Designing a minibinder for a bacterial methylated-DNA--protein-cysteine methyltransferase

Target sequence: MIFRTQFSTVLGEMSAAATEQGVCFLEFTEDNRREDTLQLVSSRLKMAVTDGNHPQLALLESQLQDYFAGKRMIFTVPLVLPGTPFQQKVWDALLSVPFGSTVTYSMLAVSLSSPRAVRAVGRANGMNPVSVLVPCHRVTGKNGELTGYAGGTDRKAWLLAHEKQVKGASA

Starting binder sequence: SIEELAQELKRMIFLLKILKNYAKALRDKDDDDDNDKEIKKITKKIEKLKEKLHDVYERYEKAKKQ

The predicted pose of the binder on its target:
Amino acid sequence: MIFRTQFSTVLGEMSAAATEQGVCFLEFTEDNRREDTLQLVSSRLKMAVTDGNHPQLALLESQLQDYFAGKRMIFTVPLVLPGTPFQQKVWDALLSVPFGSTVTYSMLAVSLSSPRAVRAVGRANGMNPVSVLVPCHRVTGKNGELTGYAGGTDRKAWLLAHEKQVKGASA
Amino acid sequence: SIEELAQELKRMIFLLKILKNYAKALRDKDDDDDNDKEIKKITKKIEKLKEKLHDVYERYEKAKKQ
């Protein structure tokens, strides 16, 4: 079973889902561009979705509140990220981009030994099923362009500014 | 906090690898002025990251001794 709940953040309402093995879905509820993402996750895991809380979702909510309050830079809640092998490579690389840092799409493509796959990296980045925790907001264009974020460029800018402010204050 | 410092170190080392690999790719591609400017920017980022990495490493080692 995939358990689904909603909770509030400073950037709006989020919808989240988890299995016994970990969080598999997190997106902003008002963003209807990716409403099919949870159905794709359900299909890939071959697991039905039900409404309800779960210990993994309670942990997720607690860690997100700490992140938005500037008290947490690293998430420890387990993740389950169903996707193509290429998508999983991109998302795994994203998980290693530090809080308060960014890389470009080209840098990421080179790091994956796929230097000509910049557009495919961008598409995989945008198809990230677990926003914030898989830090697709930490990938920018060559000159810092904020395109390619499923939650919208305003939210991406906010997350980047938040992380820089928190990192600078803790230094 | 020891575990958080260790995770920060791991991610900073990964980012350093990304930046170094990209700078190498630019140097191998061709020799124009736009690449030279970008390589200089990345080299500055690498040096700043090395300084931060050293600081985090010292904090990590101090935390281990407690």
């Amino acid at each position: 079973m995939i358990f689904r709940t909603q909770f509030s953040t400073v950037l709006g309402e989020m919808s989240a889902a988890a299995t016994e093995q970990g969080v598999c879905f997190l997106e902003f509820t008002e963003d209807n561009r990716r409403e099919d993402t949870l159905q794709l996750v359900s299909s890939r895991l071959k697991m039905a979705v039900t409404d309800g809380n779960h210990p993994q979702l309670a942990l997720l909510e607690s860690q997100l509140q700490d992140y938005f309050a500037g008290k947490r830079m690293i998430f420890t809640v387990p993740l389950v990220l169903p996707g193509t092998p290429f998508q999983q490579k991109v998302w795994d690389a994203l998980l290693s981009v530090p809080f308060g840092s960014t890389v470009t799409y080209s840098m990421l493509a080179v790091s994956l030994s796929s230097p000509r796959a910049v557009r495919a990296v961008g598409r995989a980045n945008g198809m990230n099923p677990v926003s914030v925790l898989v830090p697709c907001h930490r990938v920018t264009g060559k000159n810092g362009e904020l395109t390619g974020y499923a939650g919208g460029t305003d939210r991406k800018a906010w997350l980047l500014a938040h992380e820089k402010q928190v990192k600078g204050a803790s230094a | 906090s020891i575990e958080e410092l260790a995770q920060e170190l791991k991610r900073m080392i990964f980012l350093l690898k990304i930046l170094k690999n990209y700078a190498k790719a630019l140097r191998d591609k061709d020799d124009d002025d736009d690449n030279d400017k970008e390589i200089k920017k990345i080299t500055k980022k690498i040096e700043k990251l090395k300084e931060k990495l050293h600081d985090v490493y010292e904090r990590y080692e101090k935390a281990k001794k407690q």

The site on this DNA repair enzyme combines loop residues, including I74, P98, K142 and R72, with helical residues, including L95, S96, M107, V110 and K167. The 66-residue binder meets it mainly through helix 1, with support from helix 2. All structures and outcomes here come from computation, and none has been checked by experiment. Each round makes replacements in the parent sequence, the best design so far, and they carry forward only if the variant ranks better.

1. What do L15E and E38R do? Binder L15 in helix 1 rests on target P98, while E38 in helix 2 grazes target K142. Result: The variant ranks far worse and cannot be placed reliably on the target. A charge beside the nonpolar proline ring is a plausible cause, though E38R may contribute.

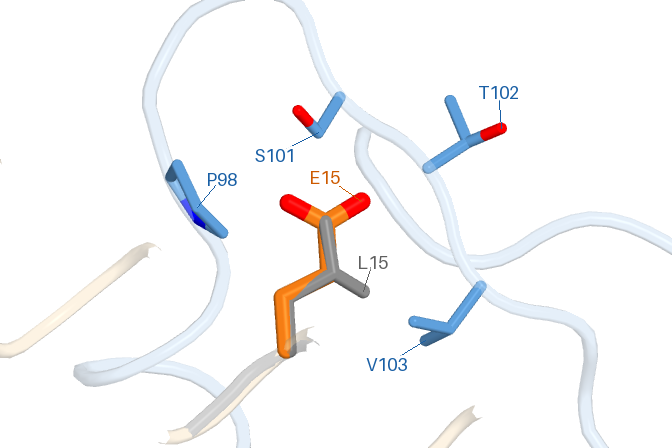
L15E is laid onto the parent's pose near target P98, S101 and V103, with the old side chain gray, the new one orange and target residues blue. These views use one predicted model apiece and draw its polar contacts as dashes; a bond that most other predictions lack is treated as absent in the text.

2. How do R11Y and E38D fare? R11 in helix 1 touches target I74, S96 and P98, hydrogen-bonds to the target L95 backbone and lies near target R138. Binder E38 skims target K142. Result: The pair underperforms heavily in silico, leaving the binding mode uncertain. A rigid tyrosine may be unable to reproduce that backbone bond.

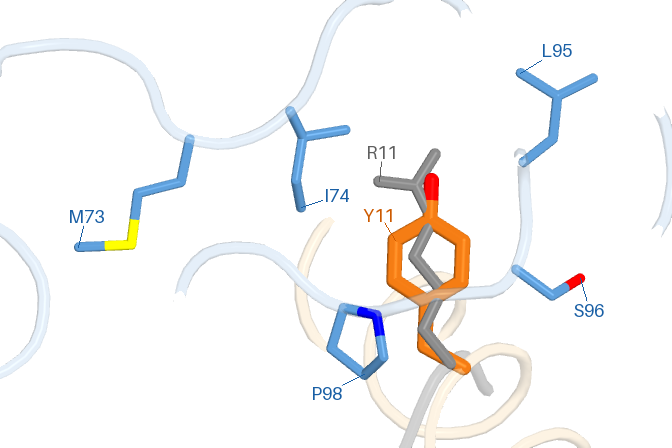
R11Y is shown with target I74, L95, S96 and P98.

3. What follows from R11Q, F14H and R59K? R11 bonds to the target L95 backbone, F14 in helix 1 lies against target A93 and S96, and R59 in helix 2 has no lasting contact. Result: This design ranks better and becomes the parent sequence. Q11 keeps the backbone bond, H14 hydrogen-bonds to target S96, and binder I18 reaches target S111. Less repulsion from target R138 and a polar partner for the serine may both help.

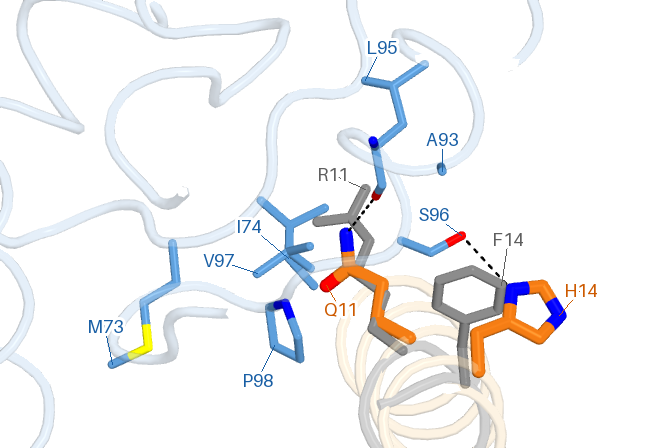
R11Q and F14H appear beside target A93, L95, S96 and P98.

4. What happens with I18L and Y22W in helix 1? I18 touches target M107 and S111, and Y22 covers target S106, M107 and V110. Result: The design ranks far worse. Both new residues keep those neighbors, but binder E8 loses its salt bridge to target K167, H14 its bond to target S96, and L19 its contact with target M107. The altered shapes may shift the helix.

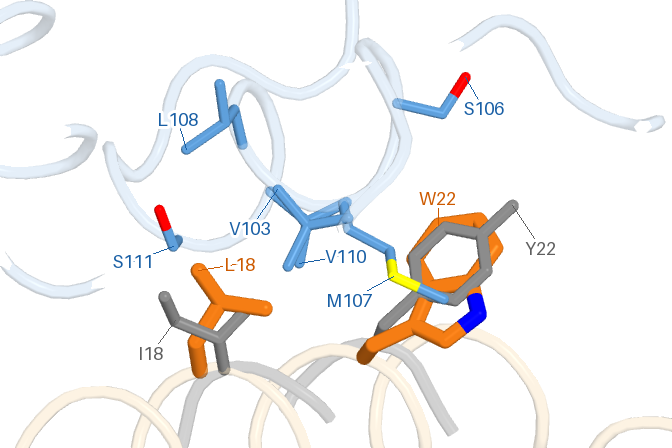
I18L and Y22W are drawn with target S106, M107, V110 and S111.

5. How do M12V, H14Q and I42Y compare? M12 in helix 1 brushes target P98, H14 bonds to target S96, and I42 in helix 2 meets target M107. Result: Together they underperform by a wide margin in silico. Q14 and Y42 retain those contacts, while the shorter V12 falls out of reach. Binder E8 loses its salt bridge, and K45 its bond to the target T102 backbone. No single cause is isolated.

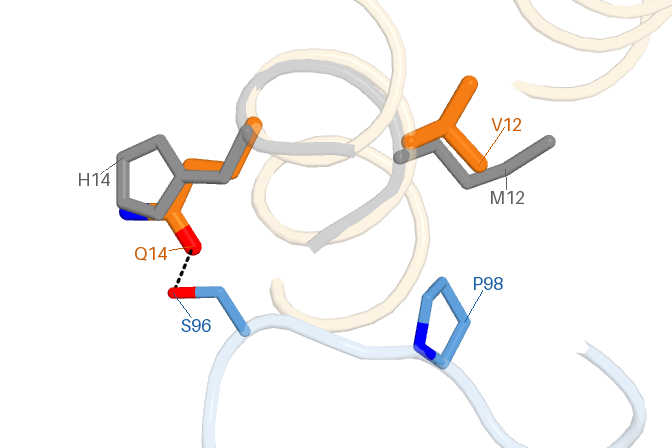
H14Q and M12V are shown with target S96 and P98.

6. What about I42T and K52D in helix 2? I42 leans on target M107, and K52 has no regular partner. Result: The variant outperforms the parent sequence in silico, and both replacements carry forward. T42 only grazes the methionine and D52 makes no stable contact, so contacts do not explain the gain. An acidic residue may suit the surroundings of target K167, which binder K52 approaches in rounds 4 and 5.

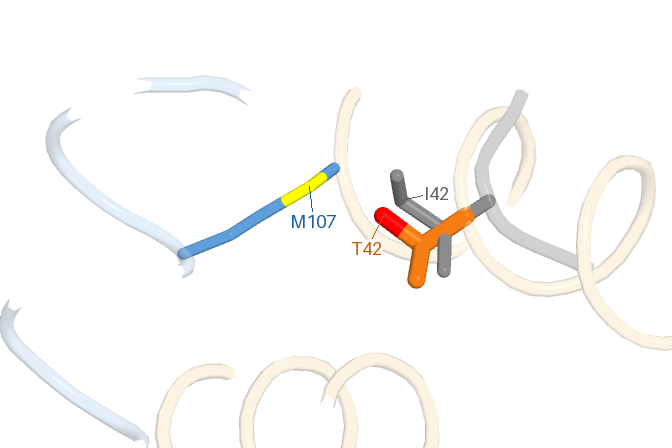
I42T appears beside target M107.

7. What do E8Q, I18F and Y22K do to helix 1? E8 pairs with target K167, while binder I18 and Y22 share target M107. Result: The ranking is far worse, and no dependable placement emerges. Lost charge pairing, crowding at position 18 or removal of the ring at 22 could each be responsible.

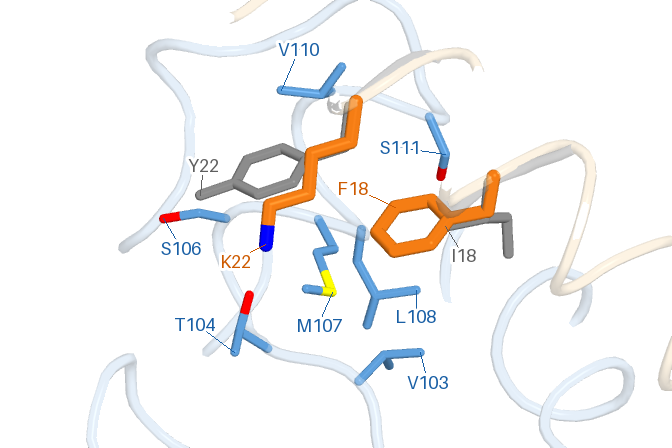
I18F and Y22K are laid onto the parent's pose near target S106, M107, V110 and S111.

8. How do L15G and E38F fare? L15 sits against target P98, and E38 against target K142. Result: This variant ranks worse. G15 only brushes target S96 and P98, F38 keeps the lysine contact, and binder Q11 adds a bond to the target V97 backbone. Glycine probably costs both nonpolar packing and helix stability.

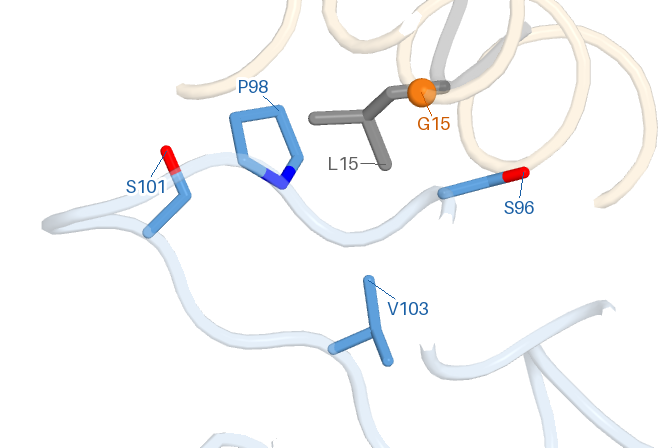
L15G is drawn with target S96, P98, S101 and V103.

9. What comes of Q11H, L15I and K45H? Q11 bonds to the target L95 backbone, L15 touches target P98, and K45 in helix 2 bonds to the target T102 backbone. Result: The design underperforms severely in silico, with no trustworthy arrangement of the complex. Isoleucine branches near the backbone and may fit the proline poorly, although either histidine could also interfere.

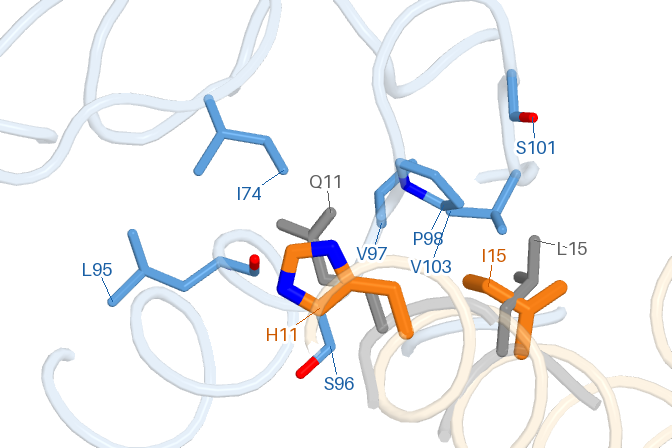
Q11H and L15I appear with target L95, S96, P98 and V103.

10. What if Q11H comes with K59Q? Besides its backbone bond, Q11 touches target S96 and P98, while K59 skims target S170. Result: The pair ranks worse. H11 keeps the bond but leaves the proline, Q59 has no lasting contact, and binder E8 loses its salt bridge. Flexible glutamine seems to fit position 11 better than a ring.

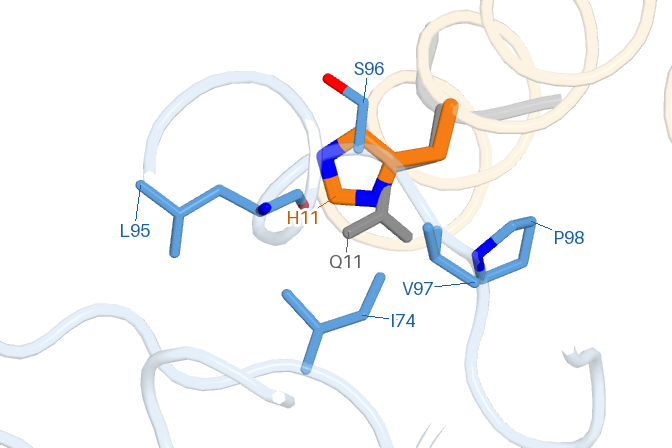
Q11H is shown with target L95, S96 and P98.

11. How do Q7E, L15Y and K59R compare? Q7 in helix 1 meets target I74, L15 meets target P98, and K59 grazes target S170. Result: They rank far worse. E7 keeps its neighbor, R59 has none, and Y15 spreads over target P98, S101 and V103. However, binder E8, Q11 and H14 each lose an interaction, suggesting that the bulky tyrosine displaces the helix.

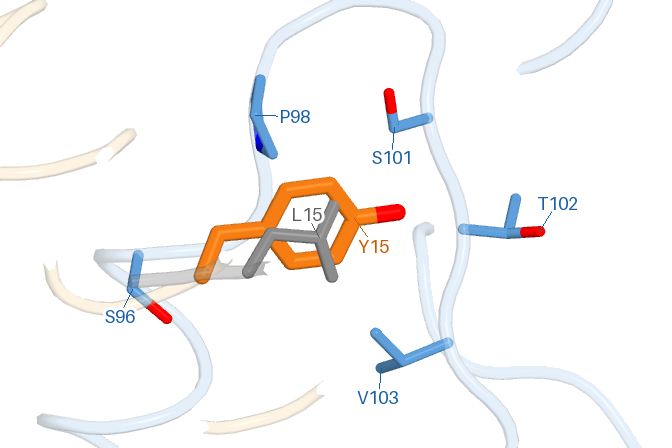
L15Y appears beside target P98, S101 and V103.

12. What do A25R and K41E change? A25 in helix 1 touches target V110, and K41 in helix 2 bonds to the target K142 backbone. Result: The ranking is essentially unchanged, so neither is kept. R25 also reaches target P115. Binder positions 41 and 45 lose their backbone bonds, while E38 gains a salt bridge to target K142, so gains and losses may cancel.

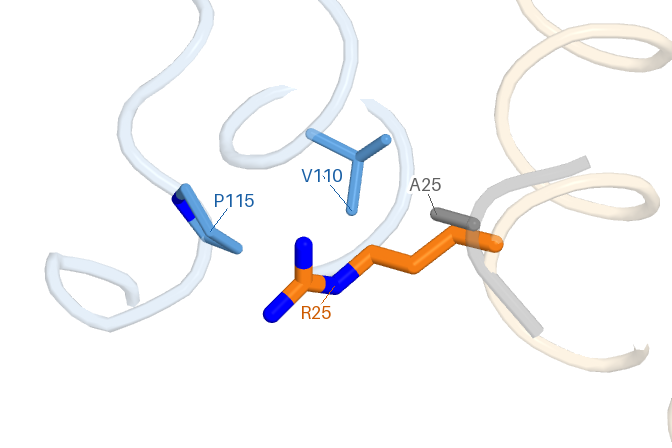
A25R is drawn with target V110 and P115.

13. What happens with E4D and Y22L? E4, early in helix 1, forms a salt bridge with target R72, and Y22 covers target S106, M107 and V110. Result: In silico the variant greatly underperforms, and its position on the target is unresolved. Leucine may be a poor substitute for the broad ring, and aspartate has less reach than glutamate.

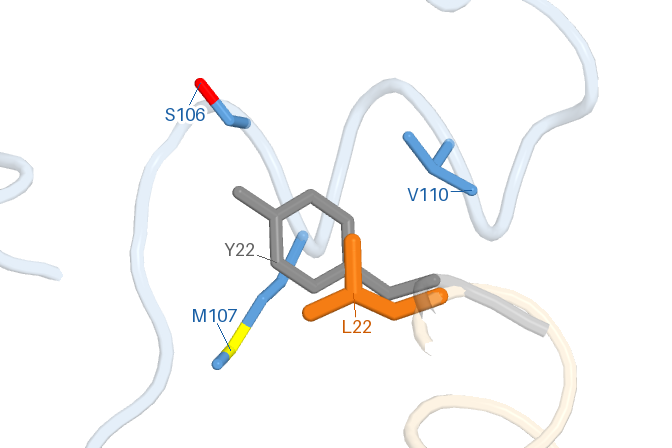
Y22L is shown with target S106, M107 and V110.

14. How do H14Y, Y22M and E38K fare? H14 bonds to target S96, Y22 lies over target M107, and E38 touches target K142. Result: The design ranks far worse and has no reliable placement. Possible causes are extra bulk at 14, the missing ring at 22 and a positive charge facing the target lysine.

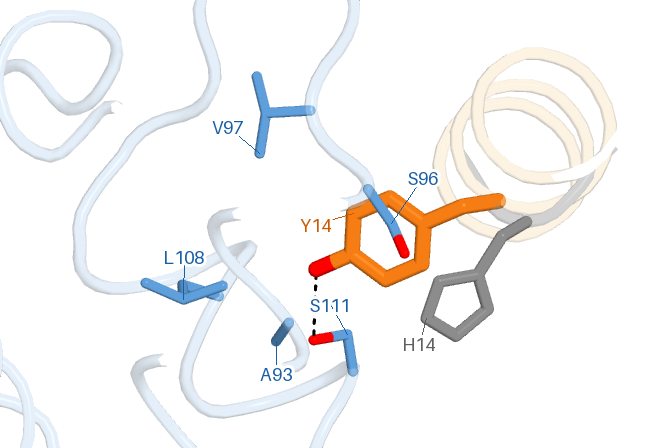
H14Y appears with target A93, S96 and S111.

15. What follows from M12Y and K37R? M12 lightly touches target P98, and K37 in helix 2 has no stable partner. Result: This variant ranks better and becomes the parent sequence. Y12 rests on target P98 and hydrogen-bonds to target K167, although binder E8 loses its salt bridge and A25 its contact with target V110. R37 stays unengaged, so the tyrosine's ring and hydroxyl are the likelier explanation.

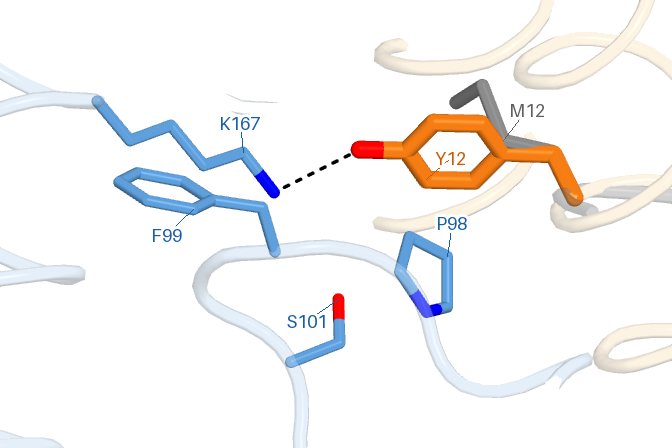
M12Y is drawn with target P98, F99 and K167.

16. What about Q7I and I18M? Q7 lies against target I74, and I18 against target M107 and S111. Result: The variant ranks about level and is not kept. I7 holds the same contact, while M18 also reaches target V103 and L108. Binder H14 loses its packing against target S96, which may offset the added reach.

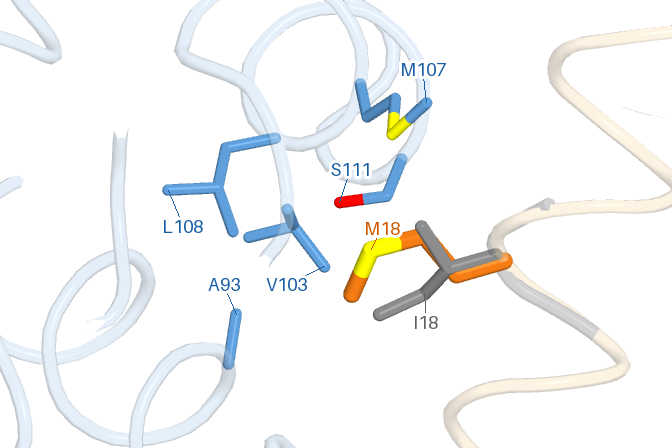
I18M appears with target V103, M107, L108 and S111.

17. What do E4L, D30G and D34E do? E4 pairs with target R72 and touches target I74 and T76. Binder D30 in the loop and D34 in helix 2 have no lasting contacts. Result: The design underperforms in silico. L4 retains only target I74, E34 grazes target K142, and binder K41 and K45 lose their backbone bonds. Either the lost salt bridge or a shift of helix 2 could matter.

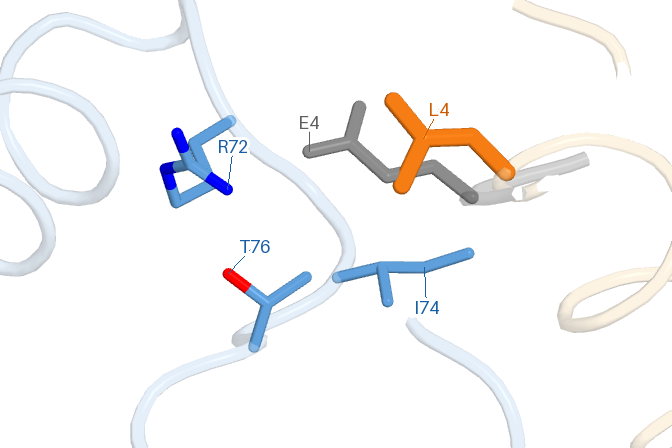
E4L is shown with target R72, I74 and T76.

18. What if E4L comes with I13T? E4 again starts paired with target R72, while I13 in helix 1 has no regular partner. Result: The ranking is about the same, and the parent sequence stays. L4 touches only target I74, and T13 remains unengaged. The salt bridge thus looks dispensable, pointing toward D30G or D34E in the previous round.

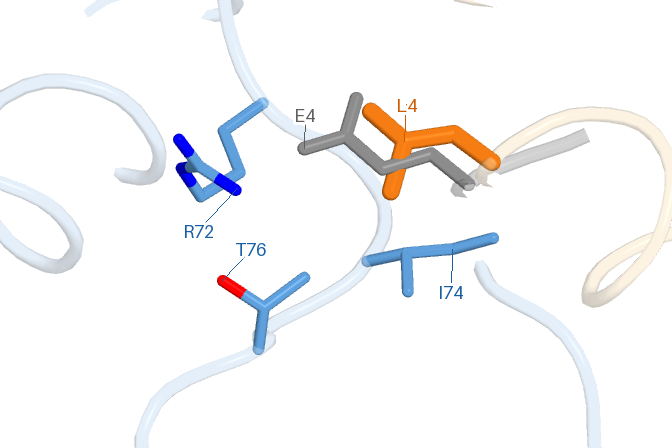
E4L appears beside target R72, I74 and T76.

The best design comes from round 15 and ranks far better than the start. It carries R11Q, M12Y, F14H, K37R, I42T, K52D and R59K. Its interface is confidently predicted and includes a salt bridge from binder D52 to target K167.

Final sequence: SIEELAQELKQYIHLLKILKNYAKALRDKDDDDDNDREIKKTTKKIEKLKEDLHDVYEKYEKAKKQ

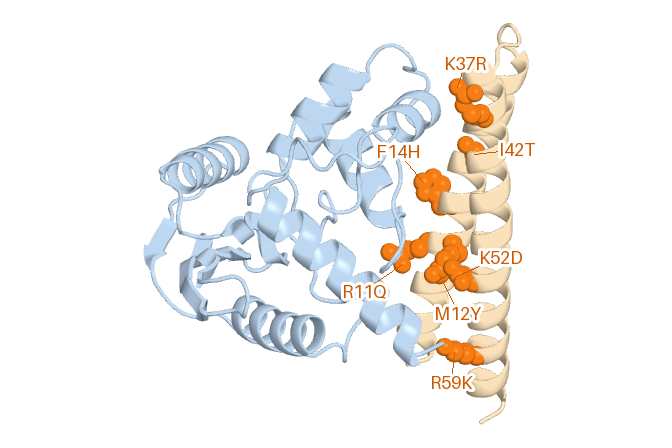
The final complex shows the target in pale blue and the binder in pale orange, with side chains that differ from the start as orange spheres.

The predictions favor an interface carried by helix 1. Around target L95, S96 and P98, they favor a neutral, flexible hydrogen-bond donor at binder position 11, tyrosine at 12, a compact polar residue such as histidine at 14, and leucine at 15. Around target M107, they favor a medium-sized nonpolar residue at 18, either isoleucine or methionine, and tyrosine at 22. On helix 2, an acidic residue at 52 appears to complement target K167, while binder positions 4, 7, 25 and 41 seem more tolerant.

The predictions disfavor designs with rings at 11, with charge, glycine or a different shape at 15, or with any tested replacement of Y22. Because every round combines replacements, these preferences remain inferences about predicted binding.